Student: The target is a heavy-metal-associated domain-containing protein, or one domain of it: MKKKFKLEDLDCANCAAKMEDAIKKIPGVNDASVSFMTQKMSIDAEDAKFDEIMKEVVAVCAKVEPDCKILF

The starting design is an 84-residue minibinder: SESARIERRFNRFADRNFDAFKEVYRELLREAGAPDLAEMPDDEIRADAYKNMRAIPVRGKRRALREYKRRVAEKKGEPPEDDD

A model of the two together, with the target as the first chain:
């Protein structure tokens, strides 16, 4: 399952890259992209675990940049 | 405000350079894992770019505008526009 999300308050490309790398390490994530310039995130992950994985994505992103919001 | 001034400068820049800007923005959407969004009509590309710039914090807006100017200039084979 691949879903795209809007972001708010992501203020640099380095933060985006750190988020992307951390998300790719979550078990069940097939691919991920985080873009500063377009304020968008794309997650490709296992269908059965997608909601569980998204909870971990939120936690990981909050550790990198607490002010960044993922808009569901 | 500073944020609103940068947004207006960005909107004018994007409109003034739209032929090159829209291709830069489409490329960025593809890199973001959103190739379906990159196929949106020109008006929707413009609207998404405007909305997106509003979402960036003011410090990030300066960075983003500078990077857009750099990428658009490369697409056109010209030096980047100045930030006055």
């Amino acid at each position: 399952m691949k879903k795209k999300f809007k972001l708010e308050d992501l203020d640099c490309a380095n933060c985006a890259a750190k988020m992307e790398d951390a998300i790719k390490k979550i078990p069940g994530v097939n691919d991920a992209s985080v873009s500063f310039m377009t304020q968008k995130m794309s997650i490709d992950a296992e269908d059965a675990k997608f909601d569980e994985i998204m909870k971990e994505v939120v936690a990981v992103c909050a550790k990198v940049e607490p002010d960044c919001k993922i808009l569901f | 405000s500073e944020s609103a001034r940068i947004e207006r400068r960005f909107n004018r820049f994007a409109d003034r350079n739209f032929d090159a800007f829209k291709e830069v923005y489409r490329e960025l959407l593809r890199e973001a894992g959103a190739p379906d969004l990159a196929e949106m009509p020109d008006d929707e590309i413009r609207a998404d770019a405007y909305k997106n710039m509003r979402a960036i914090p003011v410090r990030g807006k300066r960075r983003a505008l500078r990077e857009y100017k750099r990428r658009v200039a490369e697409k056109k084979g010209e030096p980047p526009e100045d930030d006055d």

What is the site like?

Tutor: Every structure here is modelled, and every verdict on binding comes from a computed score for the interface, with nothing measured. The target's strands present lysines K2, K4, K6 and K40. Its loops offer acidic D9 and D11, and hydrophobic F36 and M37 beside T38.

Student: What does D48H do in the binder's helix 3?

Tutor: It is expected to reduce affinity sharply. Binder D48 forms salt bridges with target K6 and K40, whereas the histidine variant has no reliable placement. Losing a negative charge beside two lysines is the likely cause.

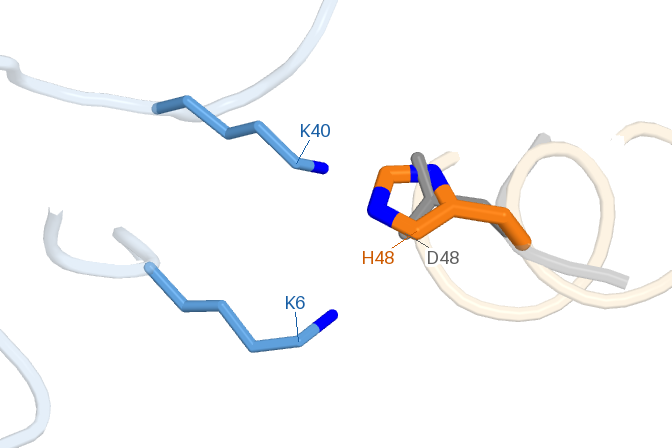
D48H is overlaid on the earlier pose, with the old side chain gray, the new one orange, and target K6 and K40 blue. Dashes in these pictures mark polar contacts in a single prediction; a bond that most other predictions lack is treated as absent in the text.

Student: And A34L, in the loop after helix 1?

Tutor: It outperforms the start in silico and becomes the incumbent. Alanine touches target K4, while leucine also reaches K40, plausibly covering the lysines' hydrocarbon stems. Binder N52 meanwhile shifts its hydrogen bonding from the backbone of target M37 and Q39 to that of T38.

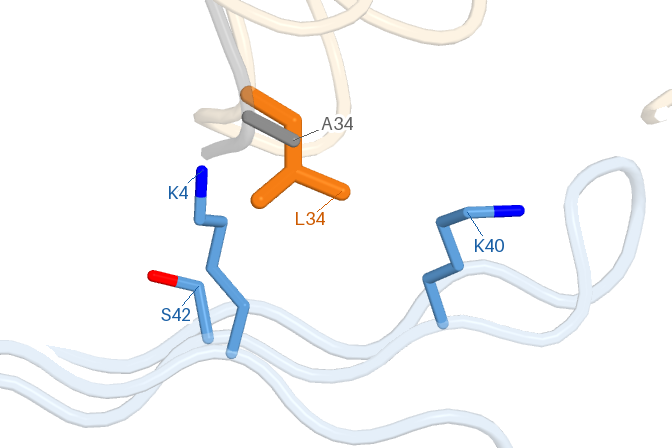
A34L is shown with target K4, K40 and S42.

Student: How does Y50K fare in helix 3?

Tutor: It is far inferior by the score. The tyrosine has no steady contact with the target, yet the variant cannot be docked with confidence. The contacts don't explain this.

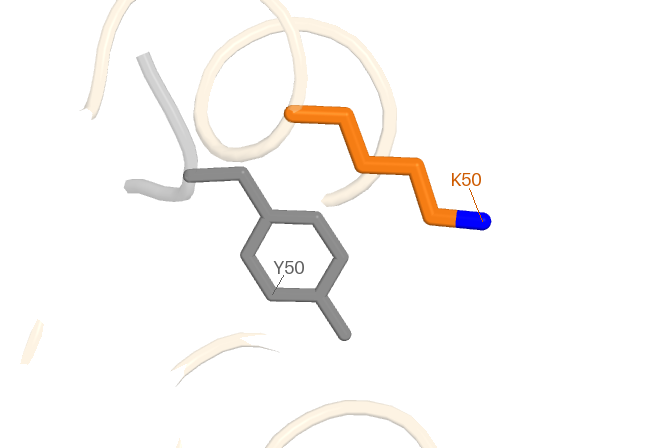
Y50K is overlaid on the earlier pose, with no target residue near enough to draw.

Student: What about L34Y+R59K, in the loop and helix 4?

Tutor: The pair underperforms in silico. Tyrosine keeps leucine's contacts and adds a hydrogen bond to the backbone of target M41, and lysine preserves the salt bridge to target D11. However, binder L37 leaves target K40, binder A55 loses its backbone bond to target D9, and binder G33 switches from target K2 to K4. The bulky ring may shift the fit, but neither mutation is tested alone.

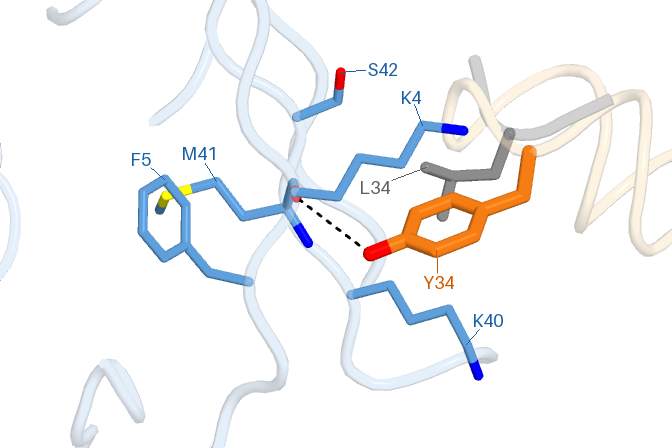
L34Y is shown with target K4, K40 and M41 among its neighbours.

Student: And I56M, in the loop after helix 3?

Tutor: This mutation is expected to enhance affinity and is carried forward. Both side chains rest against target F36 and Q39, so perhaps flexible, unbranched methionine simply fits that surface better.

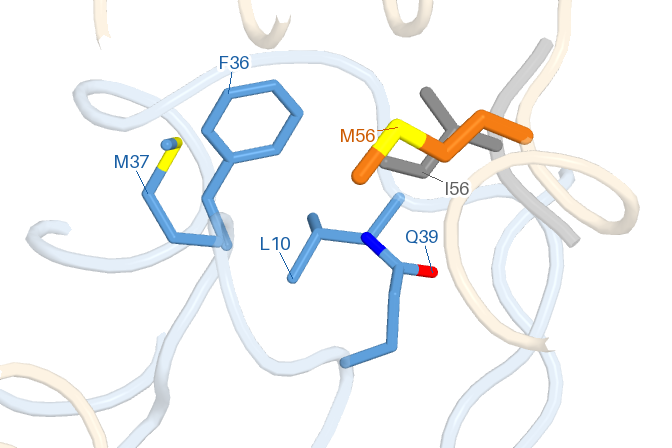
I56M is shown with target L10, F36, M37 and Q39.

Student: What happens with D48N+A55R, both in helix 3?

Tutor: The variant underperforms badly in silico, with no dependable binding pose. Asparagine removes the charge that pairs with target K40, and arginine adds bulk where alanine only grazes target D9. Either could be responsible.

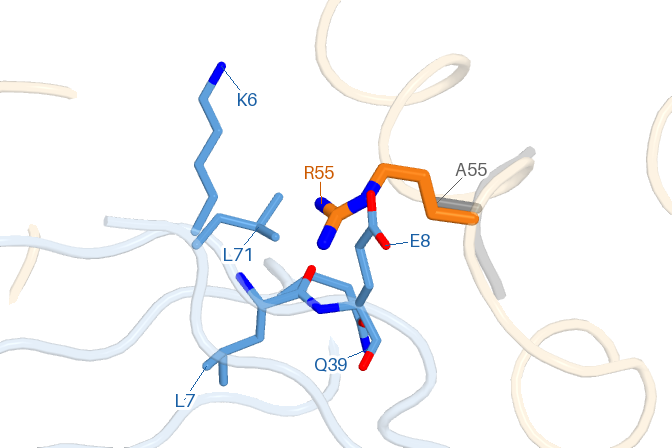
A55R is overlaid on the earlier pose near target K6, L7, E8 and Q39.

Student: And A64M+E67K in helix 4?

Tutor: That is expected to reduce affinity greatly. In the incumbent, A64 lies against target F36 and M37, and E67 against M37, but the variant yields no trustworthy complex. Crowding, charge reversal or both may be the cause.

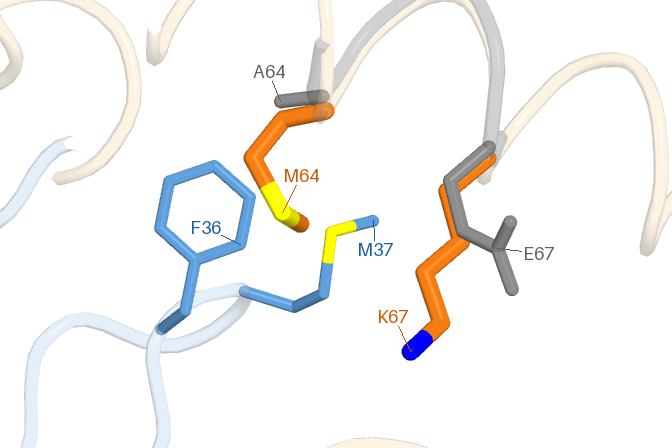
A64M+E67K is overlaid on the earlier pose beside target F36 and M37.

Student: What does Y68D do in the same helix?

Tutor: By the score, it is far inferior. The tyrosine ring covers target M37, and with aspartate the binder's placement becomes uncertain. A short, charged side chain is probably a poor partner for methionine.

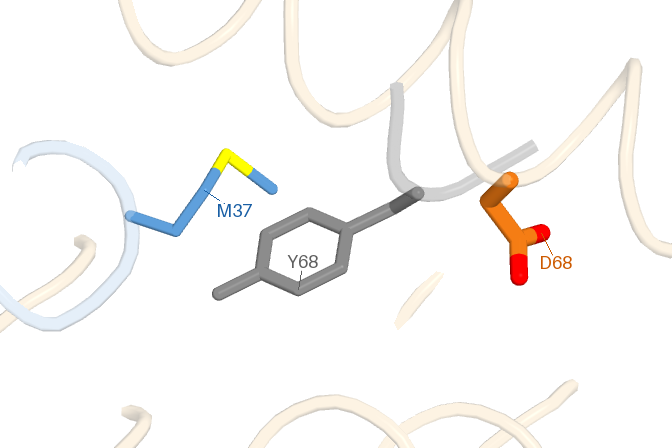
Y68D is overlaid on the earlier pose beside target M37.

Student: How about N11D in helix 1?

Tutor: It outperforms the incumbent in silico and joins A34L and I56M. Neither residue touches the target consistently, so contacts offer no explanation. Extra negative charge might suit the lysine-rich site from a distance.

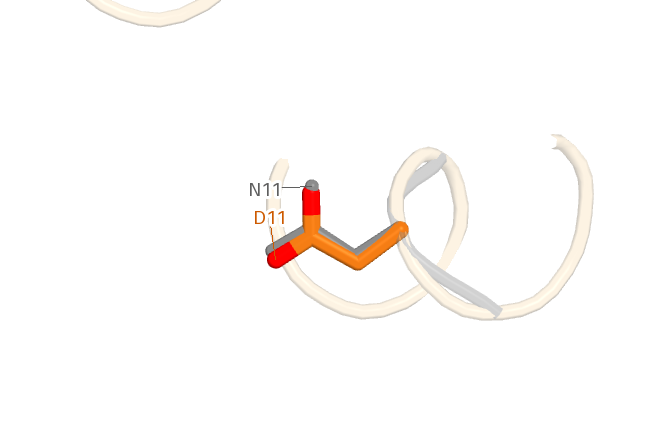
N11D is shown with no target residue close enough to draw.

Student: And L29I, further along that helix?

Tutor: The score is essentially unchanged, so leucine stays. Both isomers sit against target T38. Binder N52 gains a hydrogen bond to target K40, while binder Y25 and K51 lose contact with target T38 and K6, respectively.

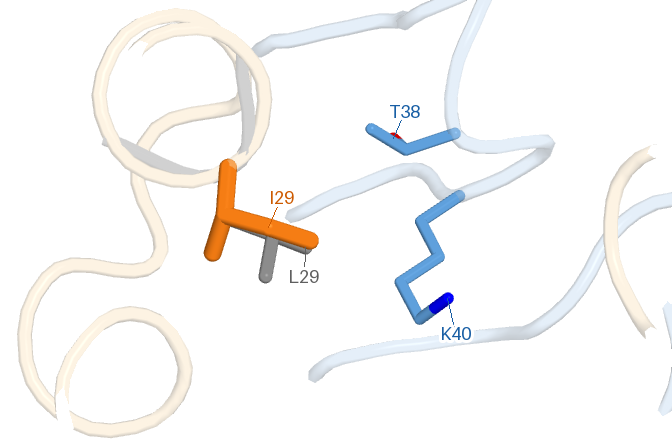
L29I is shown with target T38 and K40.

Student: What of M56V+A64I, in the loop and helix 4?

Tutor: Together they are expected to reduce affinity. Methionine in the incumbent reaches target F36, M37 and Q39, but valine reaches only Q39. Isoleucine keeps alanine's partners, while binder R63 loses its salt bridge to target D11. Thinner hydrophobic coverage is a plausible cause, though the mutations aren't separated.

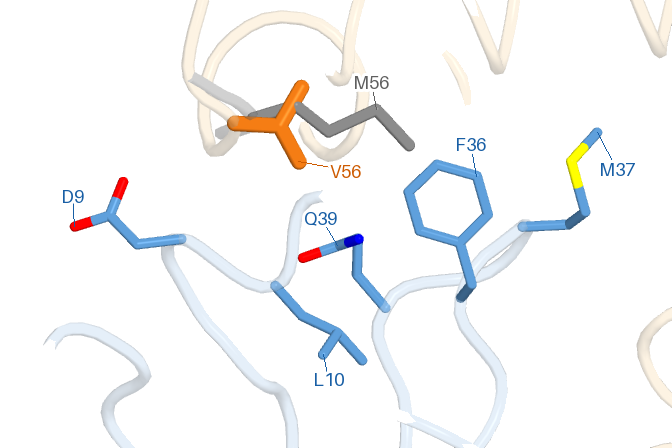
M56V is shown with target D9, L10, F36, M37 and Q39.

Student: And A32S, at the end of helix 1?

Tutor: It is inferior by the score. Serine retains the backbone hydrogen bond to target S33 and adds bonds to S35 and T38. These may fail to repay the cost of taking a hydroxyl out of water.

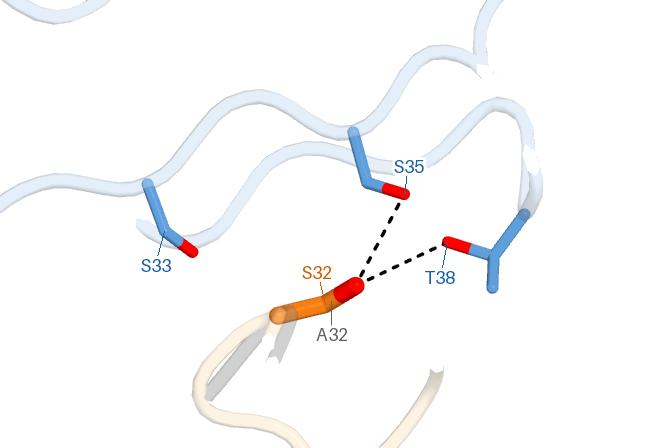
A32S is shown with target S33, S35 and T38.

Student: What does E27D do in helix 1?

Tutor: Predicted affinity stays about level, and the incumbent stands. The charge is conserved, and neither side chain steadily engages the target.

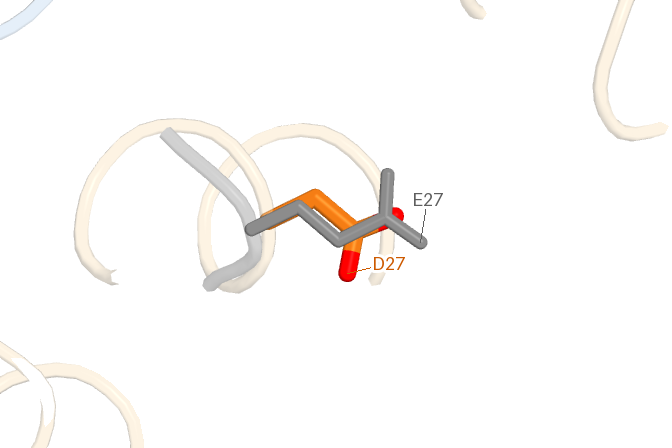
E27D is shown with no target residue within drawing range.

Student: And Y68T in helix 4?

Tutor: It underperforms heavily in silico. Threonine hardly reaches target M37, which binder M56 and A64 also stop touching, and binder A32 loses its bond to target S33. Taken with Y68D, this suggests that the large ring supports the surrounding packing.

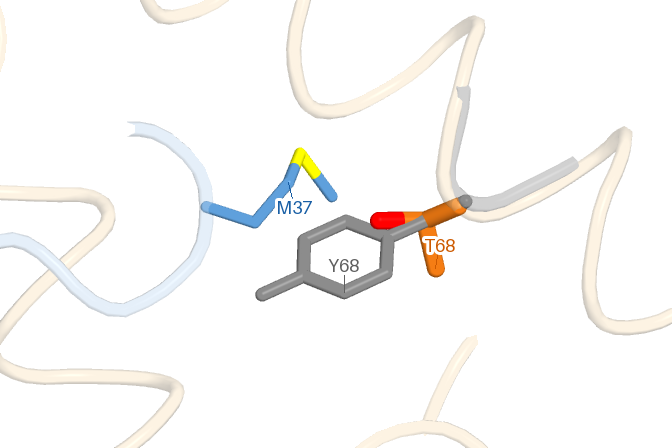
Y68T is shown with target M37.

Student: How does A55S+E67A fare, across helices 3 and 4?

Tutor: It roughly ties with the incumbent in silico and isn't kept. Serine preserves the backbone bond to target D9 and adds contact with Q39. Alanine at 67 still meets target M37, although binder A64 no longer does. The glutamate's charge seems dispensable, at least in this pairing.

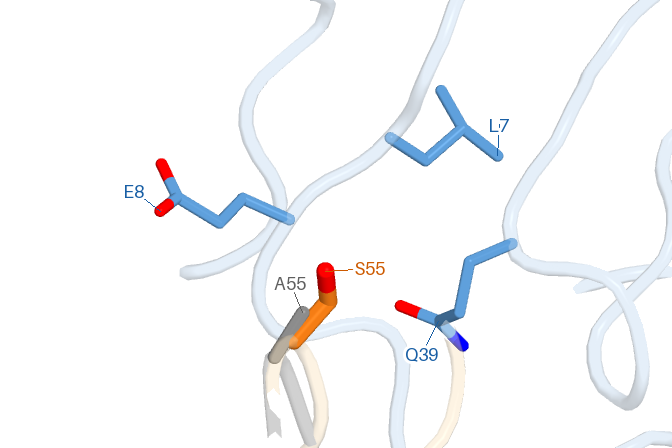
A55S is shown with target L7, E8 and Q39.

Student: What about Y25N+Y50K, in helices 1 and 3?

Tutor: The pair is superior by the score and becomes the incumbent. Position 25 gives up its contact with target T38, position 50 still has no steady partner, and binder N52 gains a hydrogen bond to target K40. That bond also appears in variants that only tie, so it hardly explains the gain. Since Y50K alone fares so poorly on an earlier design, its effect appears to depend on the surrounding sequence.

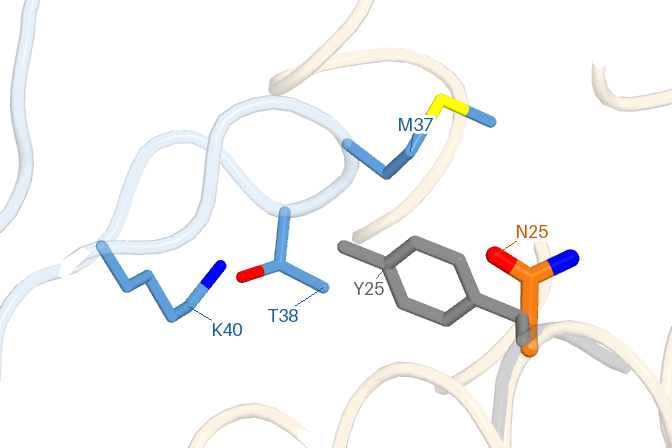
Y25N is shown with target M37, T38 and K40.

Student: And D48N by itself, in helix 3?

Tutor: It is expected to reduce affinity. The salt bridge to target K40 dwindles to a glancing contact. Binder G33, D36 and N52 also lose their bonds to target K2, K4 and T38, respectively. Asparagine is close to aspartate in size, so the charge probably matters.

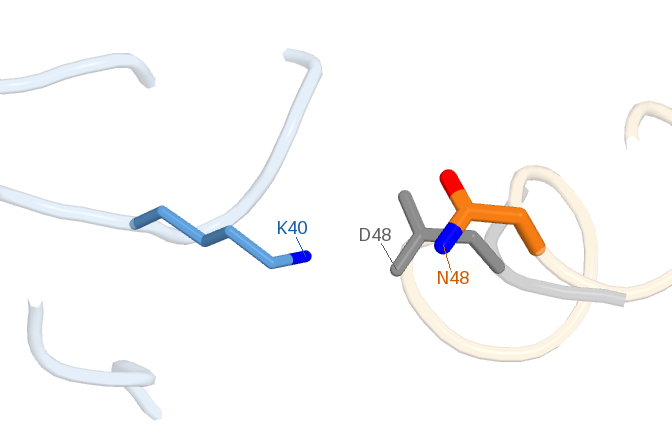
D48N is shown with target K40.

Student: Which design comes out best overall?

Tutor: N11D+Y25N+A34L+Y50K+I56M is far superior to the start by the score, and its interface is predicted with confidence.

Its sequence is: SESARIERRFDRFADRNFDAFKEVNRELLREAGLPDLAEMPDDEIRADAKKNMRAMPVRGKRRALREYKRRVAEKKGEPPEDDD

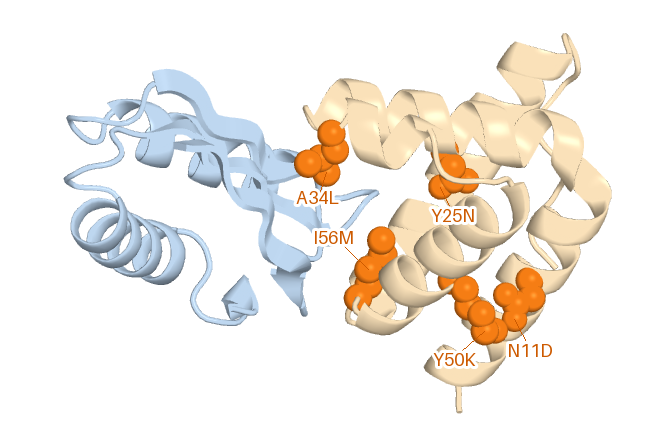
The final complex shows the target in pale blue and the binder in pale orange, with side chains that differ from the start as orange spheres.

Student: So what does this target want from a binder?

Tutor: Along the target's lysines, the predictions favor acids combined with aliphatic packing: binder D48 pairs with K40, D36 pairs with K4, and L34 lies against both lysines. Around target F36 and M37, they favor a hydrophobic cover of flexible M56, small A64 and aromatic Y68. Binder N52 supplies hydrogen bonds to target T38 and K40, while binder R63 and the A55 backbone hold target D11 and D9.

The predictions disfavor neutralizing binder position 48, placing a small polar residue at 68 or putting serine at 32. Bulkier residues at 64 and tyrosine at 34 are also suspect, although they appear only in double mutations. An added hydrogen bond does not by itself mean higher predicted affinity.